Designing a minibinder for ferrous iron transport protein A

The target is ferrous iron transport protein A from Bacillota, or possibly one domain of it.

Target sequence: MPGTKPIDEPNGARRLTELIVGQAGTVASLAQDRPGTRKKLAALGLLPGTRVRLLQRFPSYLIQAGRTQIVLDAELAREIWVRSD

Starting binder sequence: SEKERKAMEGYILFAISILLKEFGDELDDELKKKLEELLKEKGFESYKIYELPGGILAAEDPDGNTSFTTKEIFEKNIKEFGSIRDFVEWLKSQ

Predicted complex (target, then binder):
Amino acid sequence: MPGTKPIDEPNGARRLTELIVGQAGTVASLAQDRPGTRKKLAALGLLPGTRVRLLQRFPSYLIQAGRTQIVLDAELAREIWVRSD
Amino acid sequence: SEKERKAMEGYILFAISILLKEFGDELDDELKKKLEELLKEKGFESYKIYELPGGILAAEDPDGNTSFTTKEIFEKNIKEFGSIRDFVEWLKSQ
């Protein structure tokens, strides 16, 4: 099937960088085409199914996952797809 | 908002702690003193910073909350400000 130019994940997921501050959701996928990036995100505690909330966008992306906070640059943040609540 | 302000305060304390613990060789005595004074001014309680395999930095605040990042992510953030001195001045201005 032909792909679309806008890269929307199936099932209504969108990039973490597209959430508004305070918005929560569940990680749907991470860095599908970048295994090294996916491994780095996993080492930071991010896997499919992880519940997250965006706390801050500047100067870095700050997200909450349970009692853990994770600081990301924009490059990593844009590779995280979240199905928002 | 109050929530956004709290998040920024947490980030600033985390950033200062990372700079002092992991970037000490890049800080001159003047910058170290500024960072220590800033911690004191903001009523800082100690973060414990741990370096884990794979370049992972973990911090634990006094309330038991944990934060994760990498030195690489922090280096990119610093470069966006121009230099470690510029980043420290930005932290101070907040």
């Amino acid at each position: 099937m032909p792909g679309t130019k806008p890269i929307d994940e199936p099932n209504g997921a969108r990039r973490l960088t597209e959430l508004i501050v305070g918005q929560a959701g569940t990680v749907a996928s991470l860095a599908q085409d970048r295994p090294g990036t996916r491994k780095k995100l996993a080492a930071l505690g991010l896997l499919p199914g992880t519940r997250v909330r965006l706390l801050q966008r500047f100067p870095s992306y700050l997200i909450q996952a349970g009692r853990t906070q994770i600081v990301l640059d924009a490059e990593l943040a844009r590779e995280i797809w979240v199905r928002s609540d | 908002s109050e929530k956004e302000r709290k998040a920024m305060e947490g980030y600033i304390l985390f950033a200062i702690s990372i700079l002092l613990k992991e970037f000490g060789d890049e800080l001159d005595d003047e910058l170290k003193k500024k960072l220590e004074e800033l911690l004191k001014e903001k009523g800082f309680e100690s973060y414990k910073i741990y370096e884990l395999p794979g370049g992972i930095l973990a911090a634990e605040d006094p309330d038991g909350n944990t934060s994760f990042t990498t030195k690489e992510i922090f280096e990119k953030n610093i470069k966006e400000f121009g230099s470690i001195r510029d980043f420290v001045e930005w932290l101070k201005s907040q």

All structures and binding outcomes here are computed predictions, not laboratory measurements.

1. Does I73→Y, in the binder's third helix, improve, impair or maintain binding? Prediction: it likely impairs it severely. I73 nestles against target V71, L72, D73 and L76. Tyrosine hydrogen-bonds to target S60 but gives up V71 and L76, while binder T70 gains contact with target K40. The new interactions seem a poor trade for isoleucine's compact hydrophobic fit.

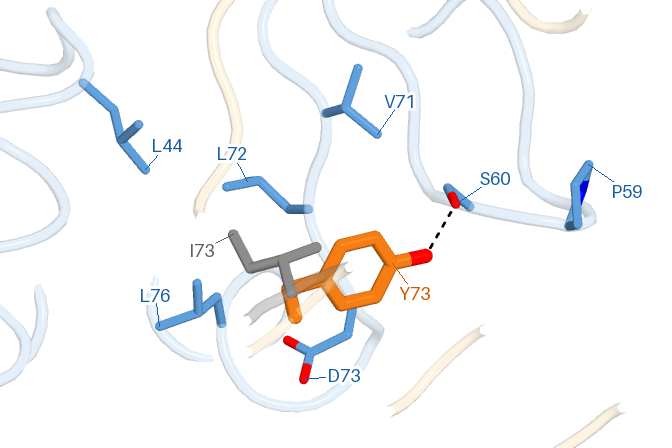
I73→Y, with the old side chain gray, the new one orange and target residues blue, including S60, V71, L72, D73 and L76. In every panel, a dashed line is a polar contact in that particular model; the description keeps to bonds found in a majority of the models.

2. Is the design with T66→P, in the binder's third strand, going to bind worse? Prediction: no, better. T66 forms backbone hydrogen bonds with target R67 and Q69. Proline, which has no backbone NH, keeps only the Q69 pairing but rests against target R67 and T68. Binder N65 also gains a hydrogen bond to target R67, and binder S67 meets target Q69. This closer fit may outweigh the lost bond. The mutation joins the parent sequence.

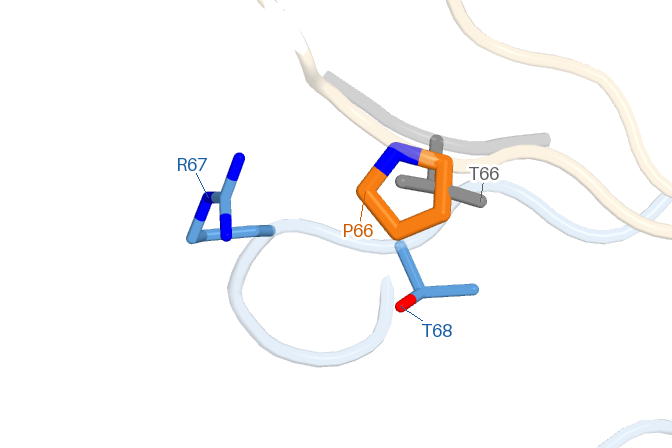
T66→P beside target R67 and T68.

3. Would swapping in F68→Y, on the same strand, be an upgrade for binding? Prediction: no, more of a wash. Either residue touches target L44 and T68 and pairs with the backbone of target Q69 and V71. Binder P66 loses contact with target R67, but the added hydroxyl appears to matter little. F68 stays.

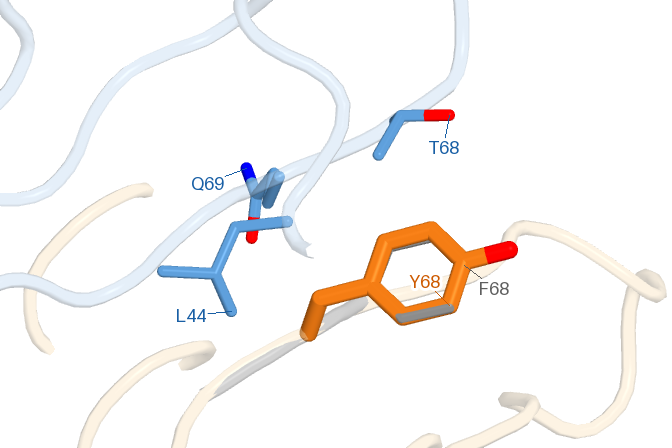
F68→Y with target L44, T68 and Q69.

4. What verdict does T70→L, further along that strand, get for binding? Prediction: very unfavourable; binding drops sharply. T70 only grazes target L44. With leucine, the binder cannot be placed reliably on the target, so there are no new contacts to explain the drop. The site may lack room for a longer side chain.

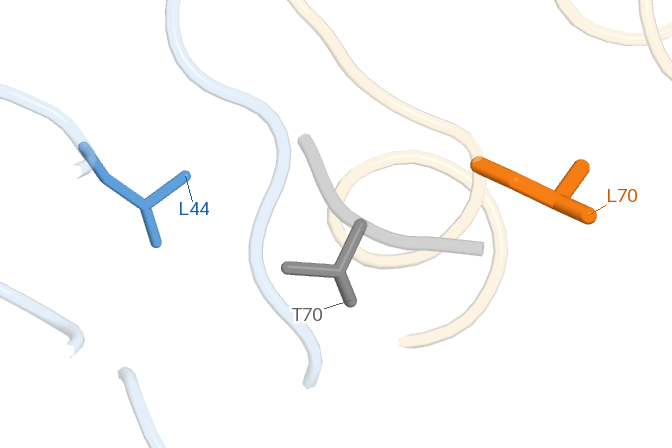
T70→L overlaid on the parent's pose, near target L44.

5. Does N65→M, early in the third strand, help binding, hurt it or leave it unchanged? Prediction: it likely hurts. Asparagine hydrogen-bonds to target R67, whereas methionine lies across target Q64, R67, T68 and Q69. Binder G64 and P66 also lose hold of R67, and target Q56 exchanges its contact with binder Y11 for a backbone hydrogen bond with binder M8. Broader contact apparently cannot replace the polar network around the arginine.

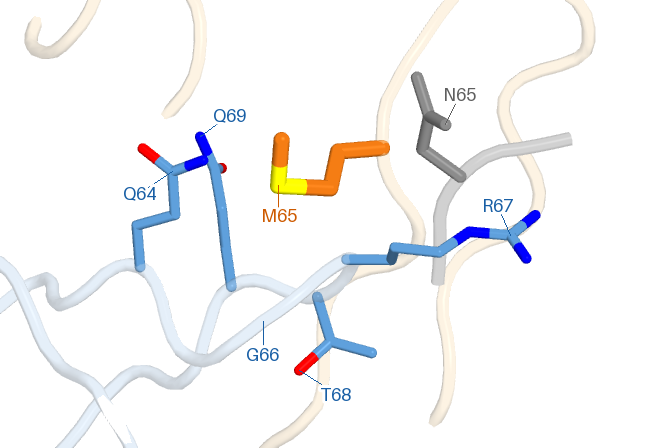
N65→M among target Q64, G66, R67, T68 and Q69.

6. Will the design with D63→N, in the loop before that strand, bind worse? Prediction: no, about equally. D63 just brushes target R67, and asparagine makes no lasting contact. Binder T69 also sits less closely against target V71. The negative charge seems to contribute little despite the nearby arginine, and the parent sequence is unchanged.

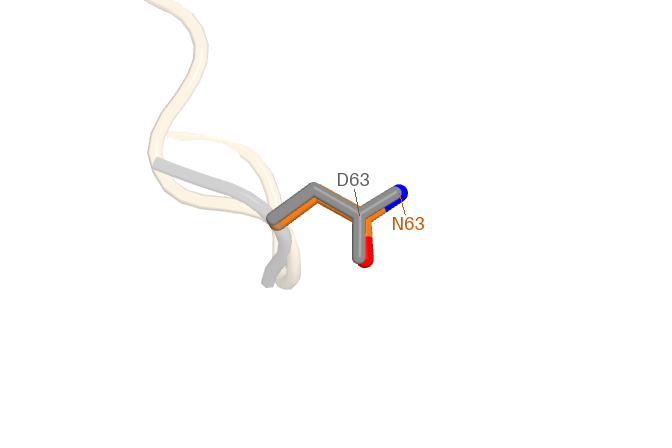
D63→N, with no target residue near enough to show.

7. Suppose the newly adopted proline is replaced through P66→F: is that an upgrade for binding? Prediction: no, roughly a tie. Backbone pairing with target Q69 survives, but the proline's contacts with target R67 and T68 go. Binder Y11 and G64 also lose contacts, while binder M8 gains a backbone hydrogen bond to target Q56. Proline stays, though its particular ring seems unnecessary; the contacts do not explain why phenylalanine does as well.

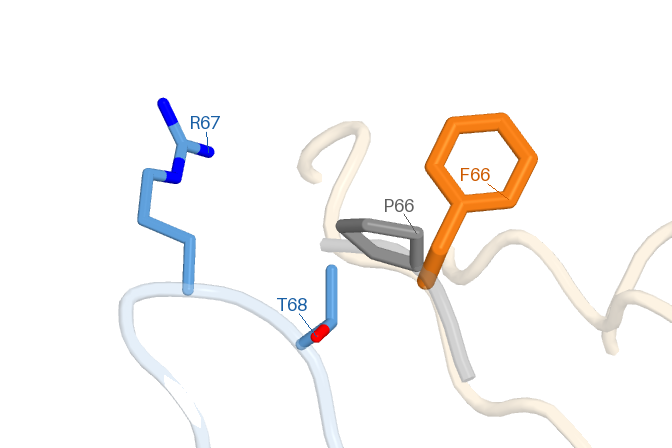
P66→F beside target R67 and T68.

8. How does E4→M, in the binder's first helix, rate for binding? Prediction: neutral; binding is flat. Glutamate leans on target V21, and methionine reaches both V21 and L55. The additional hydrophobic contact may be too peripheral to matter, and the mutation is not kept.

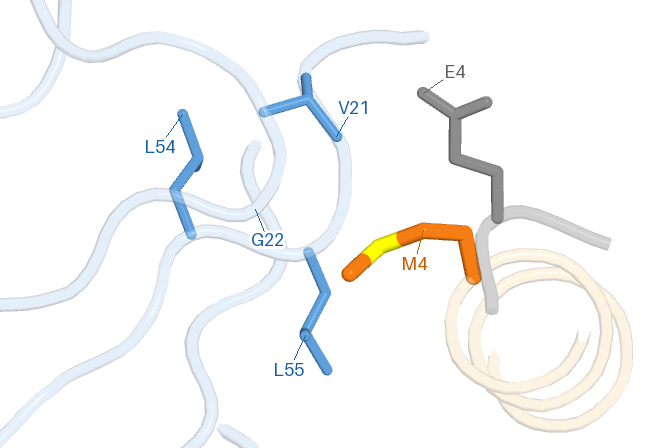
E4→M near target V21, G22, L54 and L55.

9. Does Y11→W, also in the first helix, improve, impair or maintain binding? Prediction: it likely impairs it. Tyrosine touches target Q56, P59 and V71; tryptophan keeps Q56 and P59 but trades V71 for S60. Binder P66 loses target R67, although binder M8 gains a backbone hydrogen bond to target Q56. The bulkier ring may be unable to settle against V71.

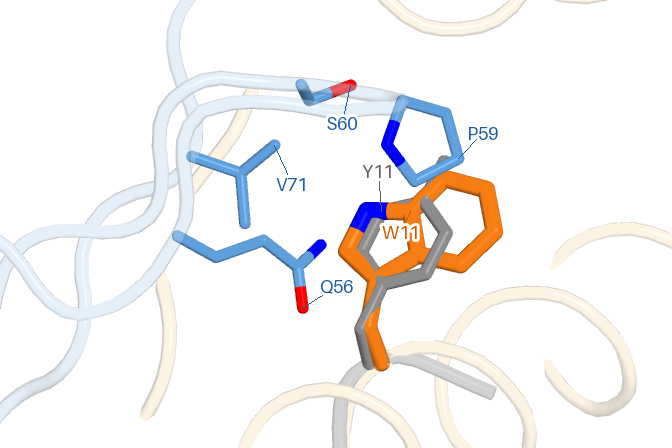
Y11→W with target Q56, P59, S60 and V71.

10. Is the E4→S design going to bind the target worse? Prediction: no, about the same. The short serine hardly reaches target V21, where glutamate rests, and binder G64, P66 and S67 lose contacts with target R67 or Q69. Together with the methionine result, this suggests that little depends on this first-helix side chain. E4 remains.

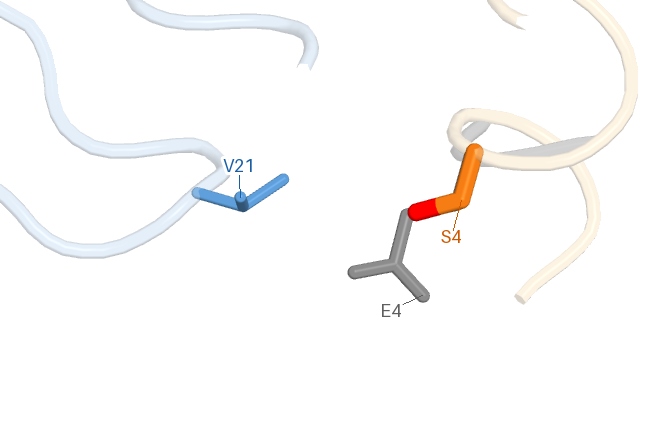
E4→S next to target V21.

11. Would S67→Y, in the third strand, be an upgrade for binding? Prediction: yes, an upgrade. Both residues lie against target Q69, but the ring offers a broader surface. Binder Y11 now touches and hydrogen-bonds to target S60, and a backbone hydrogen bond to target R67 passes from binder G64 to D63. The gain could come from covering Q69, from these adjustments, or both. The parent sequence now carries Y67 alongside P66.

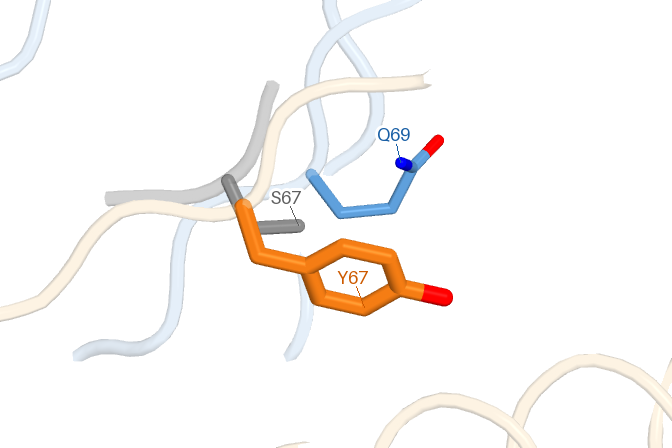
S67→Y beside target Q69.

12. What is the verdict on T69→I, in the same strand? Prediction: unfavourable; binding goes down. Threonine touches target V71 and hydrogen-bonds to its backbone. Isoleucine keeps the touch but has no hydroxyl for the bond, and binder Y11 loses target Q56 and S60. The hydroxyl probably helps hold the paired strands in position.

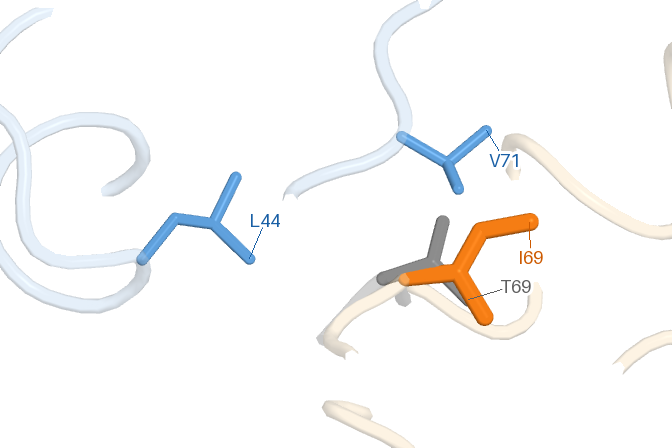
T69→I with target L44 and V71.

13. Does N77→L, in the third helix, strengthen, weaken or maintain binding? Prediction: it likely maintains it. Asparagine's hydrogen bond to target S60 gives way to a nonpolar contact with target P59, and binder K76 fits less closely against target D73. Gain and loss may cancel. The parent sequence keeps N77.

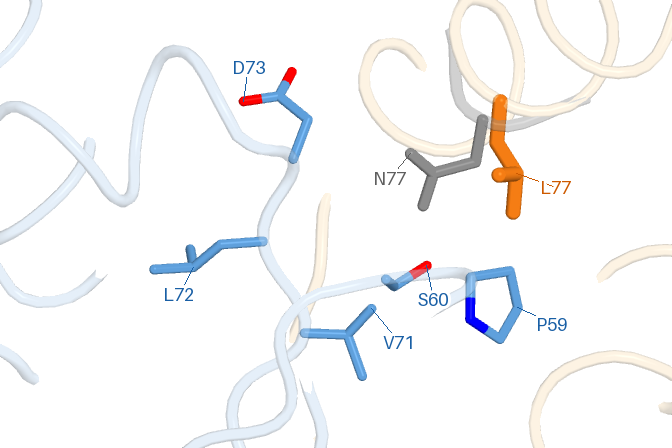
N77→L among target P59, S60, V71, L72 and D73.

14. Will E60→V, in the binder's second strand, make the design bind worse? Prediction: no, it binds about equally. Neither glutamate nor valine makes a persistent contact with the target, which probably explains why removing the charge matters so little. The mutation is left behind.

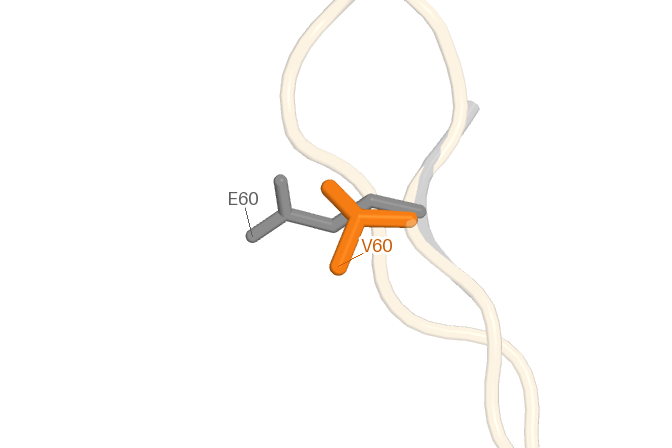
E60→V, with no target residue close enough to draw.

15. Suppose K76→Y goes into the third helix: would that be an upgrade for binding? Prediction: no, a major downgrade. Lysine lies against target D73 and forms salt bridges with D73 and E75. The tyrosine design has no dependable modelled position on the target, leaving the cause uncertain. A rigid aromatic ring may fit poorly beside this acidic patch.

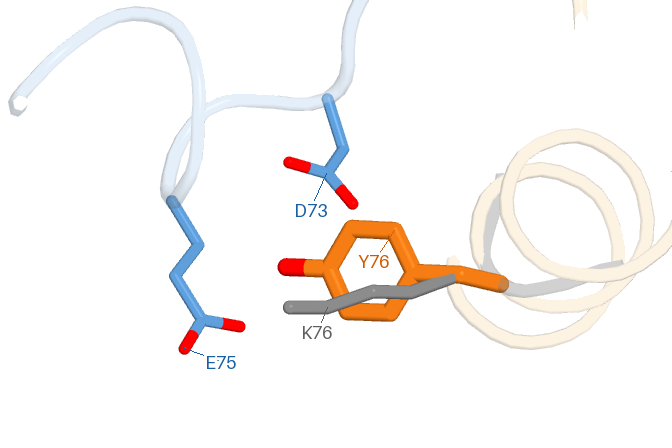
K76→Y overlaid on the parent's pose, near target D73 and E75.

16. What verdict does the charge reversal K76→E get? Prediction: neutral; binding holds level. Glutamate still touches target D73, but forfeits the salt bridges and brings a like charge near target E75. New contacts from binder F74 to target V71 and binder N77 to target S60 may compensate. K76 stays, but lost salt bridges alone seem unable to explain the tyrosine result.

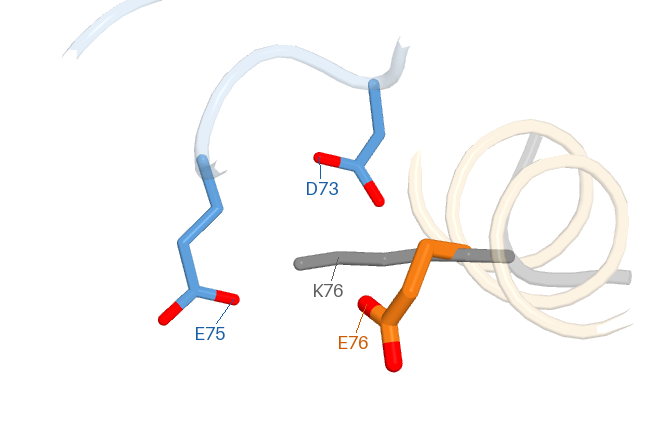
K76→E beside target D73 and E75.

17. Does Y11→L, in the first helix, improve, impair or preserve binding? Prediction: it likely preserves it. Leucine gives up tyrosine's hydrogen bond to target S60, but keeps target Q56, P59 and V71 and adds L62. Binder E4 and N77 gain hydrogen bonds to target Q56 and L72, respectively. Unlike tryptophan, leucine retains V71, suggesting that hydrophobic fit matters more than aromaticity. Y11 remains.

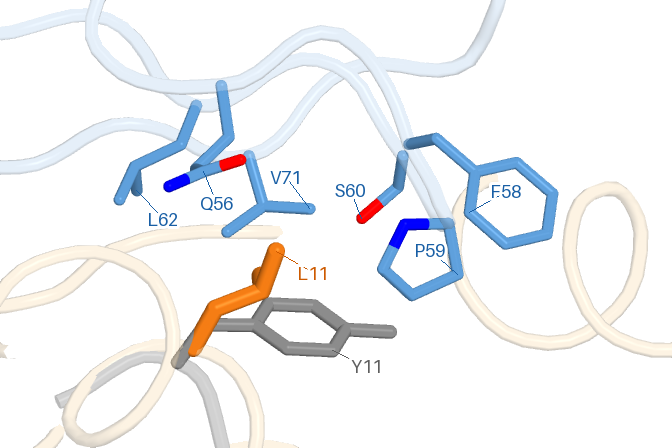
Y11→L among target Q56, F58, P59, S60, L62 and V71.

18. Is the design with the loop mutation D63→Q going to bind worse? Prediction: no, about equally. Both residues make a backbone hydrogen bond to target R67. As with asparagine, the side chain's charge appears unimportant, and the parent sequence stands.

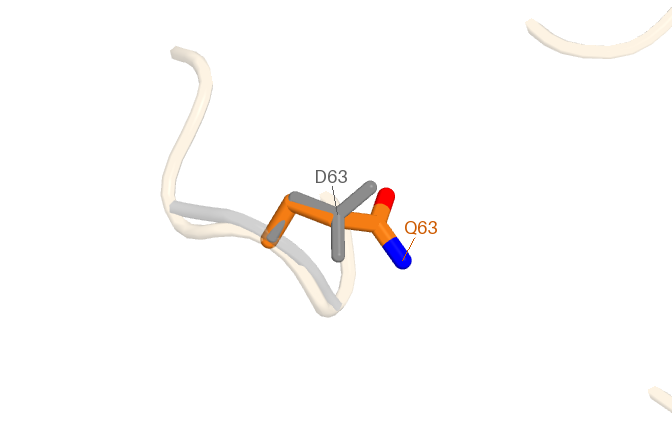
D63→Q, with no target residue near enough to appear.

The best design overall is design 11, which carries T66→P and S67→Y. It is predicted to bind far better than the starting binder, with a confidently modelled interface.

Final binder sequence: SEKERKAMEGYILFAISILLKEFGDELDDELKKKLEELLKEKGFESYKIYELPGGILAAEDPDGNPYFTTKEIFEKNIKEFGSIRDFVEWLKSQ

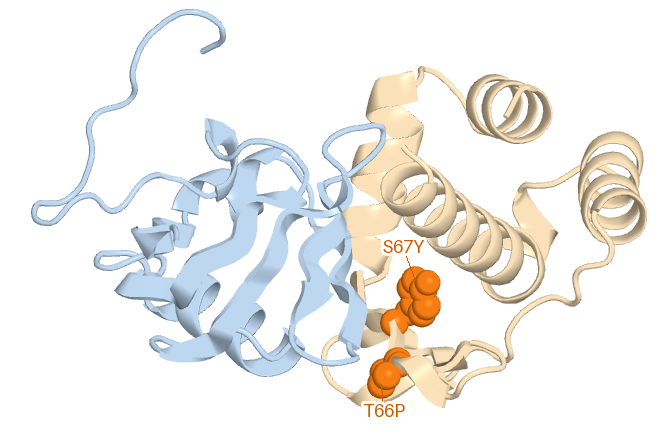
The whole final complex, with the target pale blue, the binder pale orange and the side chains from T66→P and S67→Y as orange spheres.

What does this target want from a binder? The predictions favour a strand that pairs its backbone with target Q69 and V71 through binder positions 66 and 68. Along that strand, they favour a hydrogen-bonding asparagine at 65, proline or phenylalanine at 66, tyrosine over serine at 67, and threonine at 69 and 70. Phenylalanine and tyrosine serve equally at 68.

Around the strand, the predictions favour isoleucine at binder position 73, against target V71 and L76, and tyrosine or leucine at 11, spanning target P59 and V71. Binder F81 and W90 cover target F58 and P59, and binder E72 forms a salt bridge with target K40, though no mutation tests these. Binder positions 4, 60, 63 and 77 tolerate the substitutions tried, and 76 accepts a flexible side chain of either charge.

The changes to avoid most, by predicted binding, are tyrosine at 73 or 76 and leucine at 70, followed by tryptophan at 11, methionine at 65 and isoleucine at 69.